# Minibinder variants against UPF0250 protein HCH_05838

The target is UPF0250 protein HCH_05838 from *Hahella chejuensis*.

Target sequence: MTDSQKEAPKIEFPCDYPLKVIGVAGPDFQEVVATIVRAHAPEFDASSIDALDSRNGKYLSLRFSIQAQSEEHIRRLFLDLKAHSAVQMVL

Starting binder: QKRLDLYDFLKFQAEQNRPFVEQARRVISERTGEAESFSDADIVQALQENFSDDDLFDILDEVNQ

This is the structural model for those sequences.
């Protein structure tokens, strides 16, 4: 019914975890992100990425999911994505 | 067993995205007319669930100018 303010939501692993990565548009951006994701989730299917260009062409938004094995797994991926200079936001 | 405490993870995300979180907080305050009562975790969750890609691009433009 409701997840009240009394209890934090919990997710059991393994699970499908959705991510959105936004960065500076460029010819290599999607492949760079896919390469980082594959290093953490070898089963990742890069053809599953849903990409959207900003109207002015400055940014690219990439949506995808991984099968996350643990909180540490997601955290490591998050940090590696954020470390890349073209990546602006990871959600 | 292994579990994600989503609230704690959202707080981690907020610290990694601090300028964007603060800009998002301003946008949410303007849209709702409410005071700045939303937690960092609430803001990150809103970025994930309630902001369109165009909204997110606008936040990036504001922060990066």
């Amino acid at each position: 019914m409701t997840d009240s303010q009394k209890e934090a939501p919990k997710i059991e692993f393994p699970c499908d975890y959705p991510l959105k990565v936004i960065g500076v548009a460029g010819p290599d951006f999607q492949e760079v992100v896919a390469t980082i994701v594959r290093a953490h989730a070898p089963e990742f299917d890069a053809s599953s990425i849903d990409a959207l260009d900003s109207r002015n062409g400055k940014y690219l938004s990439l949506r995808f999911s991984i099968q996350a094995q643990s909180e540490e797994h997601i955290r490591r991926l998050f940090l590696d994505l954020k470390a890349h200079s073209a990546v602006q936001m990871v959600l | 067993q292994k579990r994600l405490d989503l609230y704690d993870f959202l707080k981690f995300q907020a610290e990694q995205n601090r300028p964007f979180v603060e800009q998002a907080r301003r946008v949410i305050s303007e849209r709702t007319g409410e005071a700045e009562s939303f937690s960092d975790a609430d803001i990150v969750q809103a970025l994930q669930e309630n902001f369109s890609d165009d909204d997110l691009f606008d936040i990036l433009d504001e922060v990066n100018q």

All structures are computed, and every effect on binding is a prediction from them rather than a measurement.

## Trial 1: R3→M, F9→I, N64→I

With R3→M, F9→I and N64→I, predicted binding stays about level, and the starting binder remains the working design. In the binder's strand, M3 still lies against target K10 and E12 but cannot form arginine's salt bridge. I9 in helix 1 keeps target I74 and loses R75, while I64 in helix 4 trades a hydrogen bond to target Q88 for contact with Y59. These changes may be minor or may offset one another.

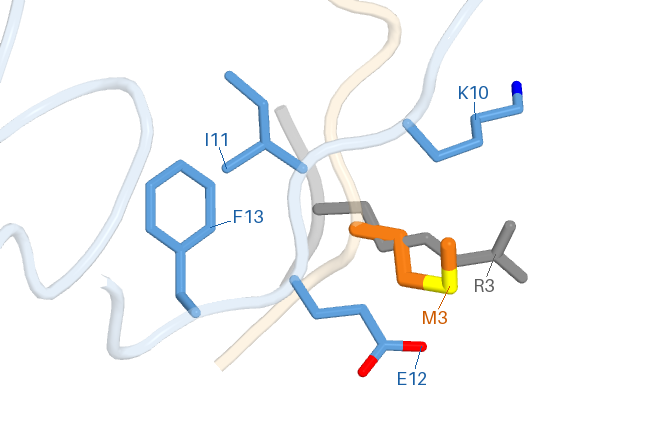
R3→M beside target K10, I11, E12 and F13, with the old side chain gray, the new one orange and target residues blue. Throughout, dashed lines are the polar contacts of just the one model drawn; some don't hold up in repeat predictions, and the text doesn't count them.

## Trial 2: R3→V, F20→N, I59→Y

The predicted affinity of the R3→V, F20→N, I59→Y variant sinks far below the working design's. V3 loses target E12, and N20 in helix 2 scarcely reaches target Q88 and M89, which phenylalanine covers. The binder's new Y59 does meet M89. Removing the ring at position 20 is a plausible cost, although it is not tested alone.

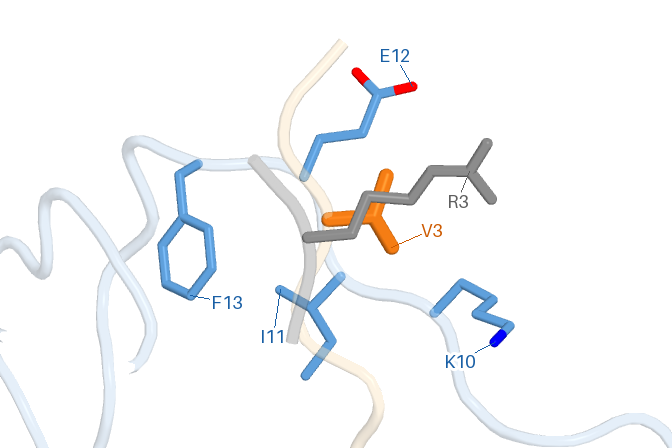
R3→V with target K10, I11, E12 and F13.

## Trial 3: L56→I

L56→I is modelled as roughly equivalent to the working design and is not retained. This helix 4 residue keeps target I22 and exchanges K20 and L91 for M89. The site appears to tolerate a differently branched aliphatic chain.

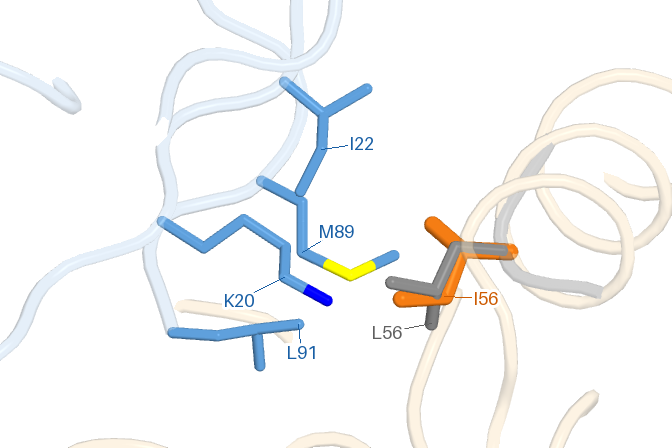
L56→I among target K20, I22, M89 and L91.

## Trial 4: L60→K

L60→K is expected to weaken binding greatly. From helix 4, leucine contacts target I22, Y59, Q88 and M89. Lysine loses I22 and M89 and hydrogen-bonds to Q88, while binder N64 loses its own bond to that residue. The new polar contact probably cannot repay the lost packing and the cost of placing a charge in a largely nonpolar site.

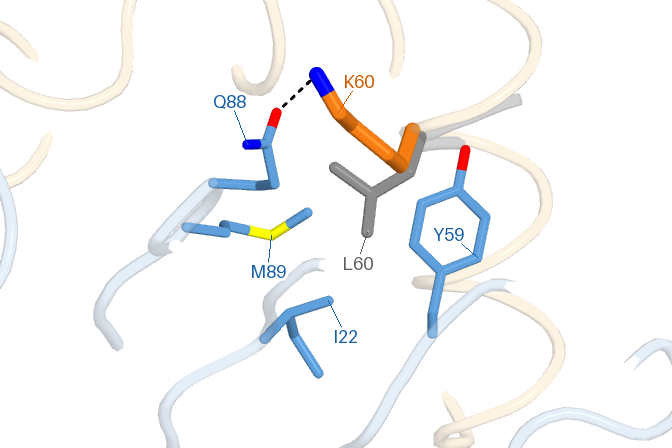
L60→K among target I22, Y59, Q88 and M89.

## Trial 5: R3→N, L56→F, D61→P

With R3→N, L56→F and D61→P, computed binding drops sharply. N3 gives up the salt bridge to target E12, while F56 keeps leucine's partners and adds target M89. P61 loses both the salt bridge to target K58 and the hydrogen bond to Y59. Proline lacks a backbone NH and may also distort helix 4, though its share of the decline is unknown.

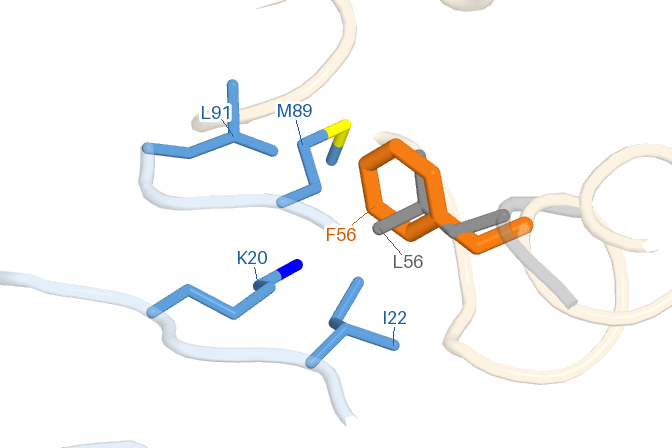
L56→F with target K20, I22, M89 and L91.

## Trial 6: F51→W, D53→A, F57→H

The modelled affinity of the F51→W, D53→A, F57→H variant falls below the working design's. Loop residue W51 gains a backbone hydrogen bond to target K20. In helix 4, however, A53 forfeits salt bridges to target K20 and R63 and a hydrogen bond to S61. H57 bonds to S61 but loses target I22 and D53. Reduced charge pairing and nonpolar contact may both contribute.

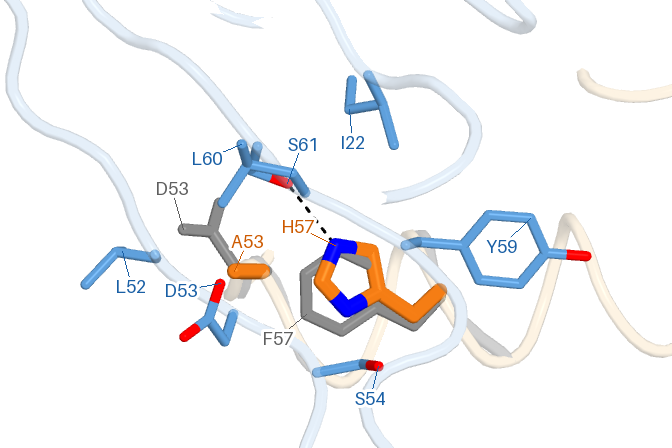
F57→H and D53→A near target I22, L52, S54, Y59 and S61.

## Trial 7: Q16→W

Against the working design, Q16→W is predicted to bind slightly more strongly, and it is carried forward. Like glutamine, tryptophan at this helix 1 position contacts target F78 and makes a backbone hydrogen bond to K82. It also reaches target L79, so broader coverage of this hydrophobic patch probably explains the small gain.

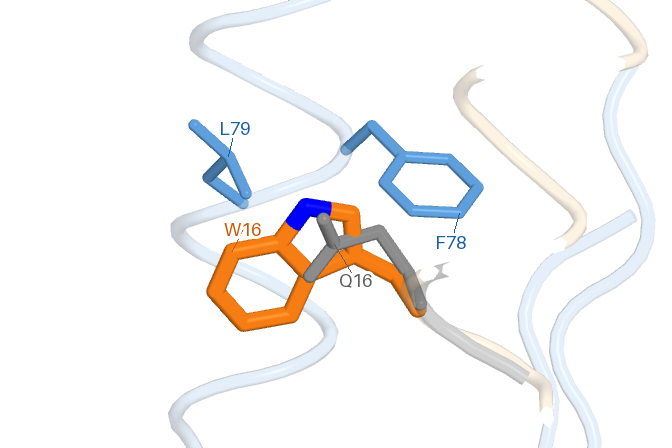
Q16→W beside target F78 and L79.

## Trial 8: R3→Y, Q13→L, L60→Y

R3→Y, Q13→L and L60→Y together are expected to weaken binding severely. Y3 adds contact with target I11, and L13 in helix 1 stays against target F78. Y60 hydrogen-bonds to target Q88 but loses I22 and M89. Lysine makes the same exchange in trial 4, which suggests that position 60 contributes here too.

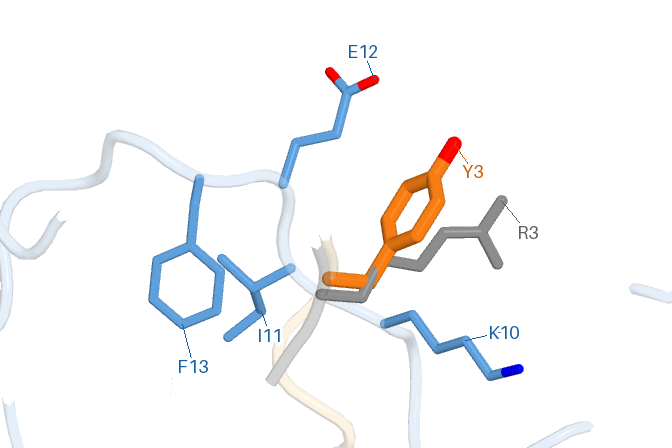
R3→Y alongside target K10, I11, E12 and F13.

## Trial 9: L4→W

With L4→W, predicted binding stays about where it is, and the mutation is not kept. In the strand, leucine pairs its backbone with target I11 and contacts I11, F13, Y17 and E71. Tryptophan has no consistent partner, and binder K2 loses its backbone bond to target F13. Binder Q1 and R3 gain bonds to target K10 and K6, respectively, but the contacts do not clearly explain the unchanged result.

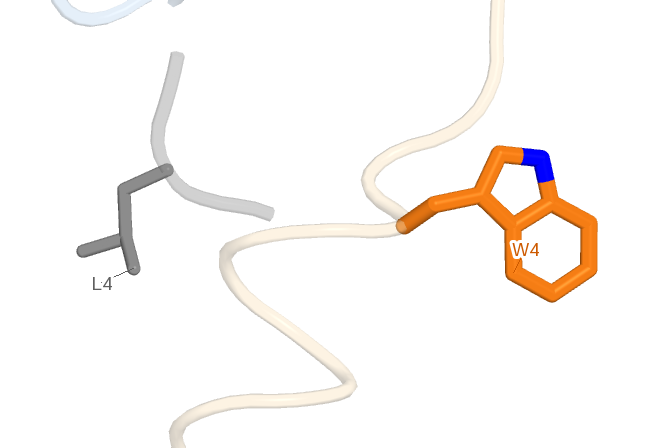
L4→W, with the old binder overlaid on the new pose and no target residue near enough to draw.

## Trial 10: K2→N, L4→M, L56→K

The predicted affinity of the K2→N, L4→M, L56→K variant rises above the working design's, and all three mutations are carried forward. N2, just before the strand, keeps the backbone bond to target F13 and now also rests against it. M4 preserves the pairing with target I11 and exchanges Y17 for I74. K56 loses target K20 but retains I22, M89 and L91, presumably through its methylene groups. The gain cannot be assigned to any one mutation.

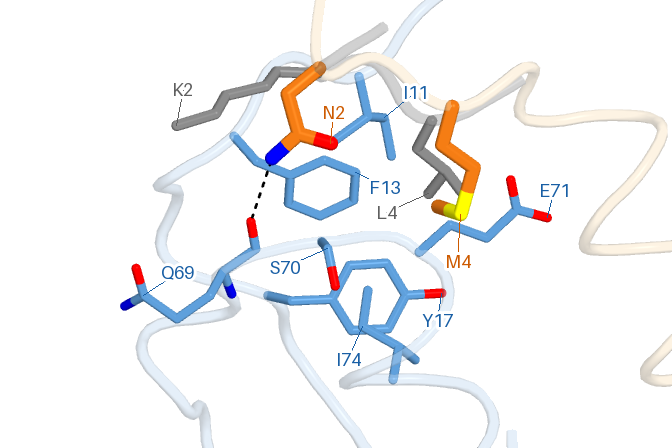
L4→M and K2→N near target I11, F13, Y17, E71 and I74.

## Trial 11: Q13→W, D53→I, D61→E, N64→L

Compared with the working design, the Q13→W, D53→I, D61→E, N64→L variant is computed to bind far more weakly. It cannot be placed reliably on the target, so its contacts are unknown. Before mutation, Q13 touches target F78, and binder D53, D61 and N64 make polar bonds to target S61, R63, K58, Y59 and Q88. Nonpolar side chains at 53 and 64 cannot supply such bonds, which may contribute.

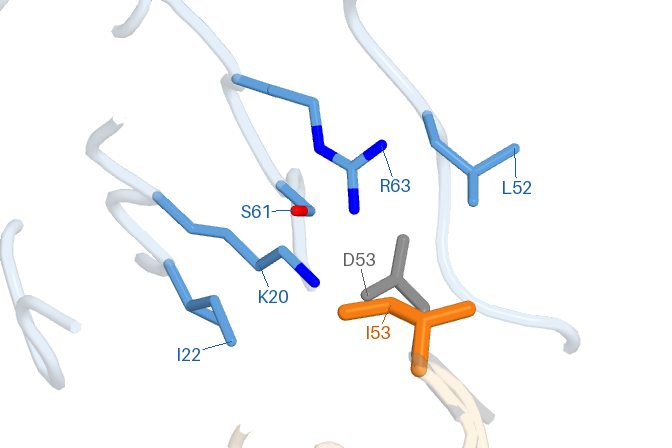
D53→I with target K20, I22, L52, S61 and R63.

## Trial 12: D8→Y, Q13→L, L47→N

D8→Y, Q13→L and L47→N are expected to reduce binding greatly. In the working design, D8 in helix 1 only grazes target R75, Q13 meets target F78, and L47 in helix 3 meets target L91. The variant's pose is too uncertain to explain the loss. Q13→L recurs from trial 8, but neither trial isolates it.

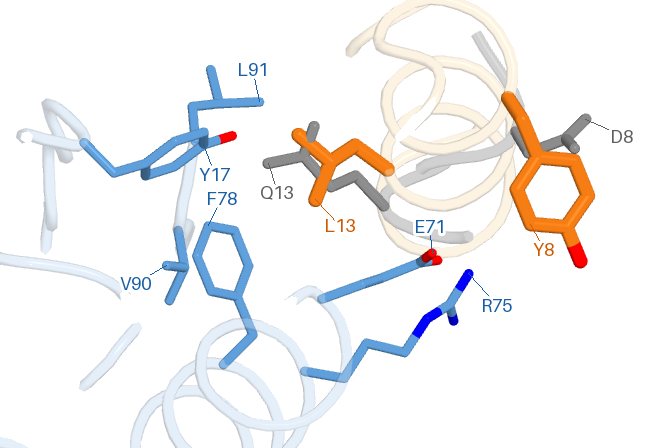
Q13→L and D8→Y near target E71, R75, F78 and L91.

## Trial 13: R3→L, F20→V, F57→T, D61→Y

With R3→L, F20→V, F57→T and D61→Y, modelled binding goes down. L3 keeps target E12, but V20 loses target Q88, and T57 loses target I22, D53 and S61. Y61 replaces the salt bridge to target K58 and the hydrogen bond to Y59 with packing and new bonds to S54 and N56. These additions may not compensate for shrinking two aromatic side chains.

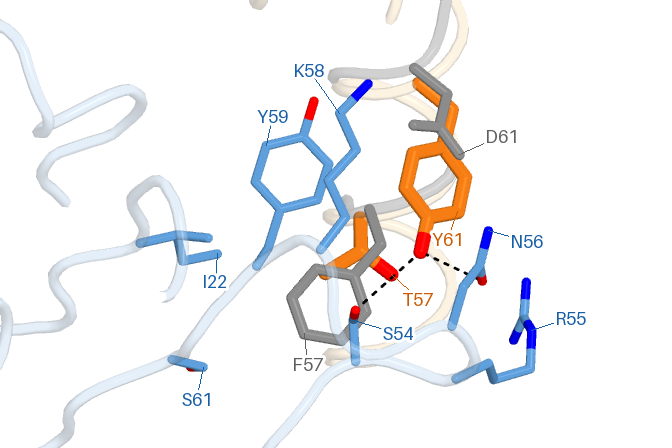
F57→T and D61→Y near target I22, S54, N56, K58, Y59 and S61.

## Trial 14: N2→I, F20→N, V44→W, D61→W

The computed affinity of the N2→I, F20→N, V44→W, D61→W variant lies far below the working design's. No dependable pose emerges, leaving the cause unresolved. The mutations alter the binder residue paired with target F13, remove the ring facing target Q88 and M89, and remove the charge partnering target K58. They also enlarge a helix 3 residue that only brushes target L91.

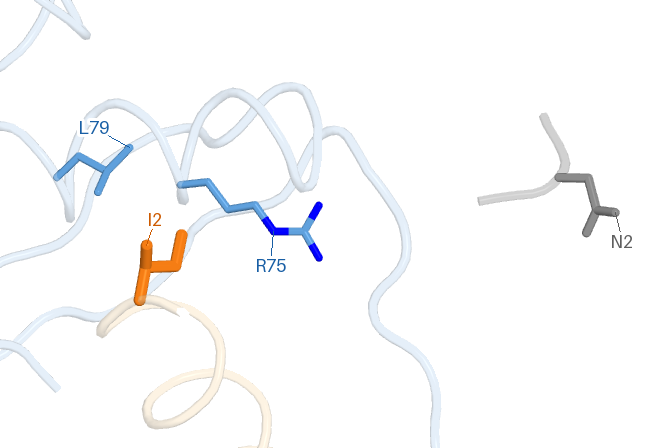
N2→I with target R75 and L79, the old binder overlaid on the new pose.

## Trial 15: R3→S, W16→Q, Q48→E, L60→I

Relative to the working design, the R3→S, W16→Q, Q48→E, L60→I variant is predicted to bind slightly more strongly, and all four mutations are retained. S3 still touches target E12, and I60 preserves leucine's contacts with target I22, Y59, Q88 and M89. In helix 3, E48 settles against target L91 as binder L47 leaves it. Q16 gives up most of tryptophan's contact, while binder F9 gains target F78. The small net gain does not show that reverting position 16 helps by itself.

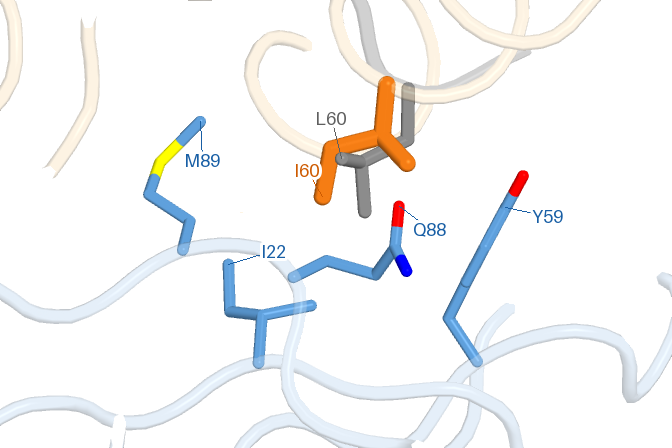
L60→I among target I22, Y59, Q88 and M89.

## Final design and target preferences

The best design overall comes from trial 15 and is predicted to bind far better than the start, with a confidently modelled interface. It carries K2→N, R3→S, L4→M, Q48→E, L56→K and L60→I.

Final binder: QNSMDLYDFLKFQAEQNRPFVEQARRVISERTGEAESFSDADIVQALEENFSDDDKFDIIDEVNQ

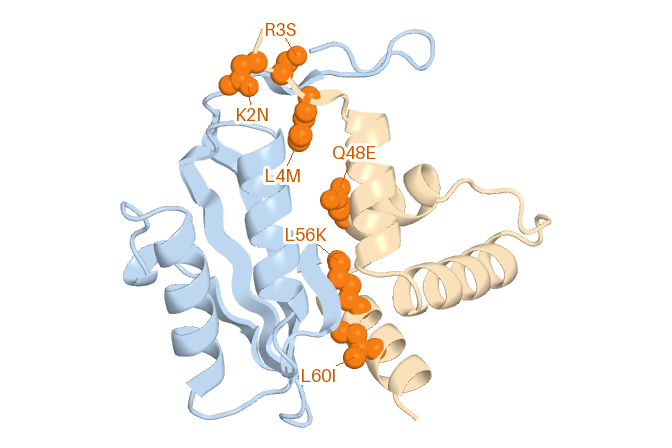
The final complex, with the target pale blue, the binder pale orange and side chains that differ from the start as orange spheres.

The predictions favor nonpolar coverage of the target's strands around I22, Y59, M89 and L91. Binder position 60 suits leucine or isoleucine, whereas position 56 accepts leucine, isoleucine or lysine. Phenylalanine appears preferable at 20 and 57. Around this patch, binder D53 pairs with target K20 and S61, and binder D61 with target K58 and Y59. Support for these phenylalanines and aspartates comes only from combined mutations.

On the target's helix, binder F9, F12 and Q13 cover I74, R75, F78 and L79, with tryptophan at 16 a modest, dispensable addition. Binder N2 and M4 pair through their backbones with target F13 and I11, while position 3 does not appear to need a charge.

The predictions most directly disfavor lysine at 60. With less certainty, they also argue against tyrosine there, smaller or polar replacements at 20 and 57, hydrophobic replacements at 13, and loss of the aspartates at 53 and 61.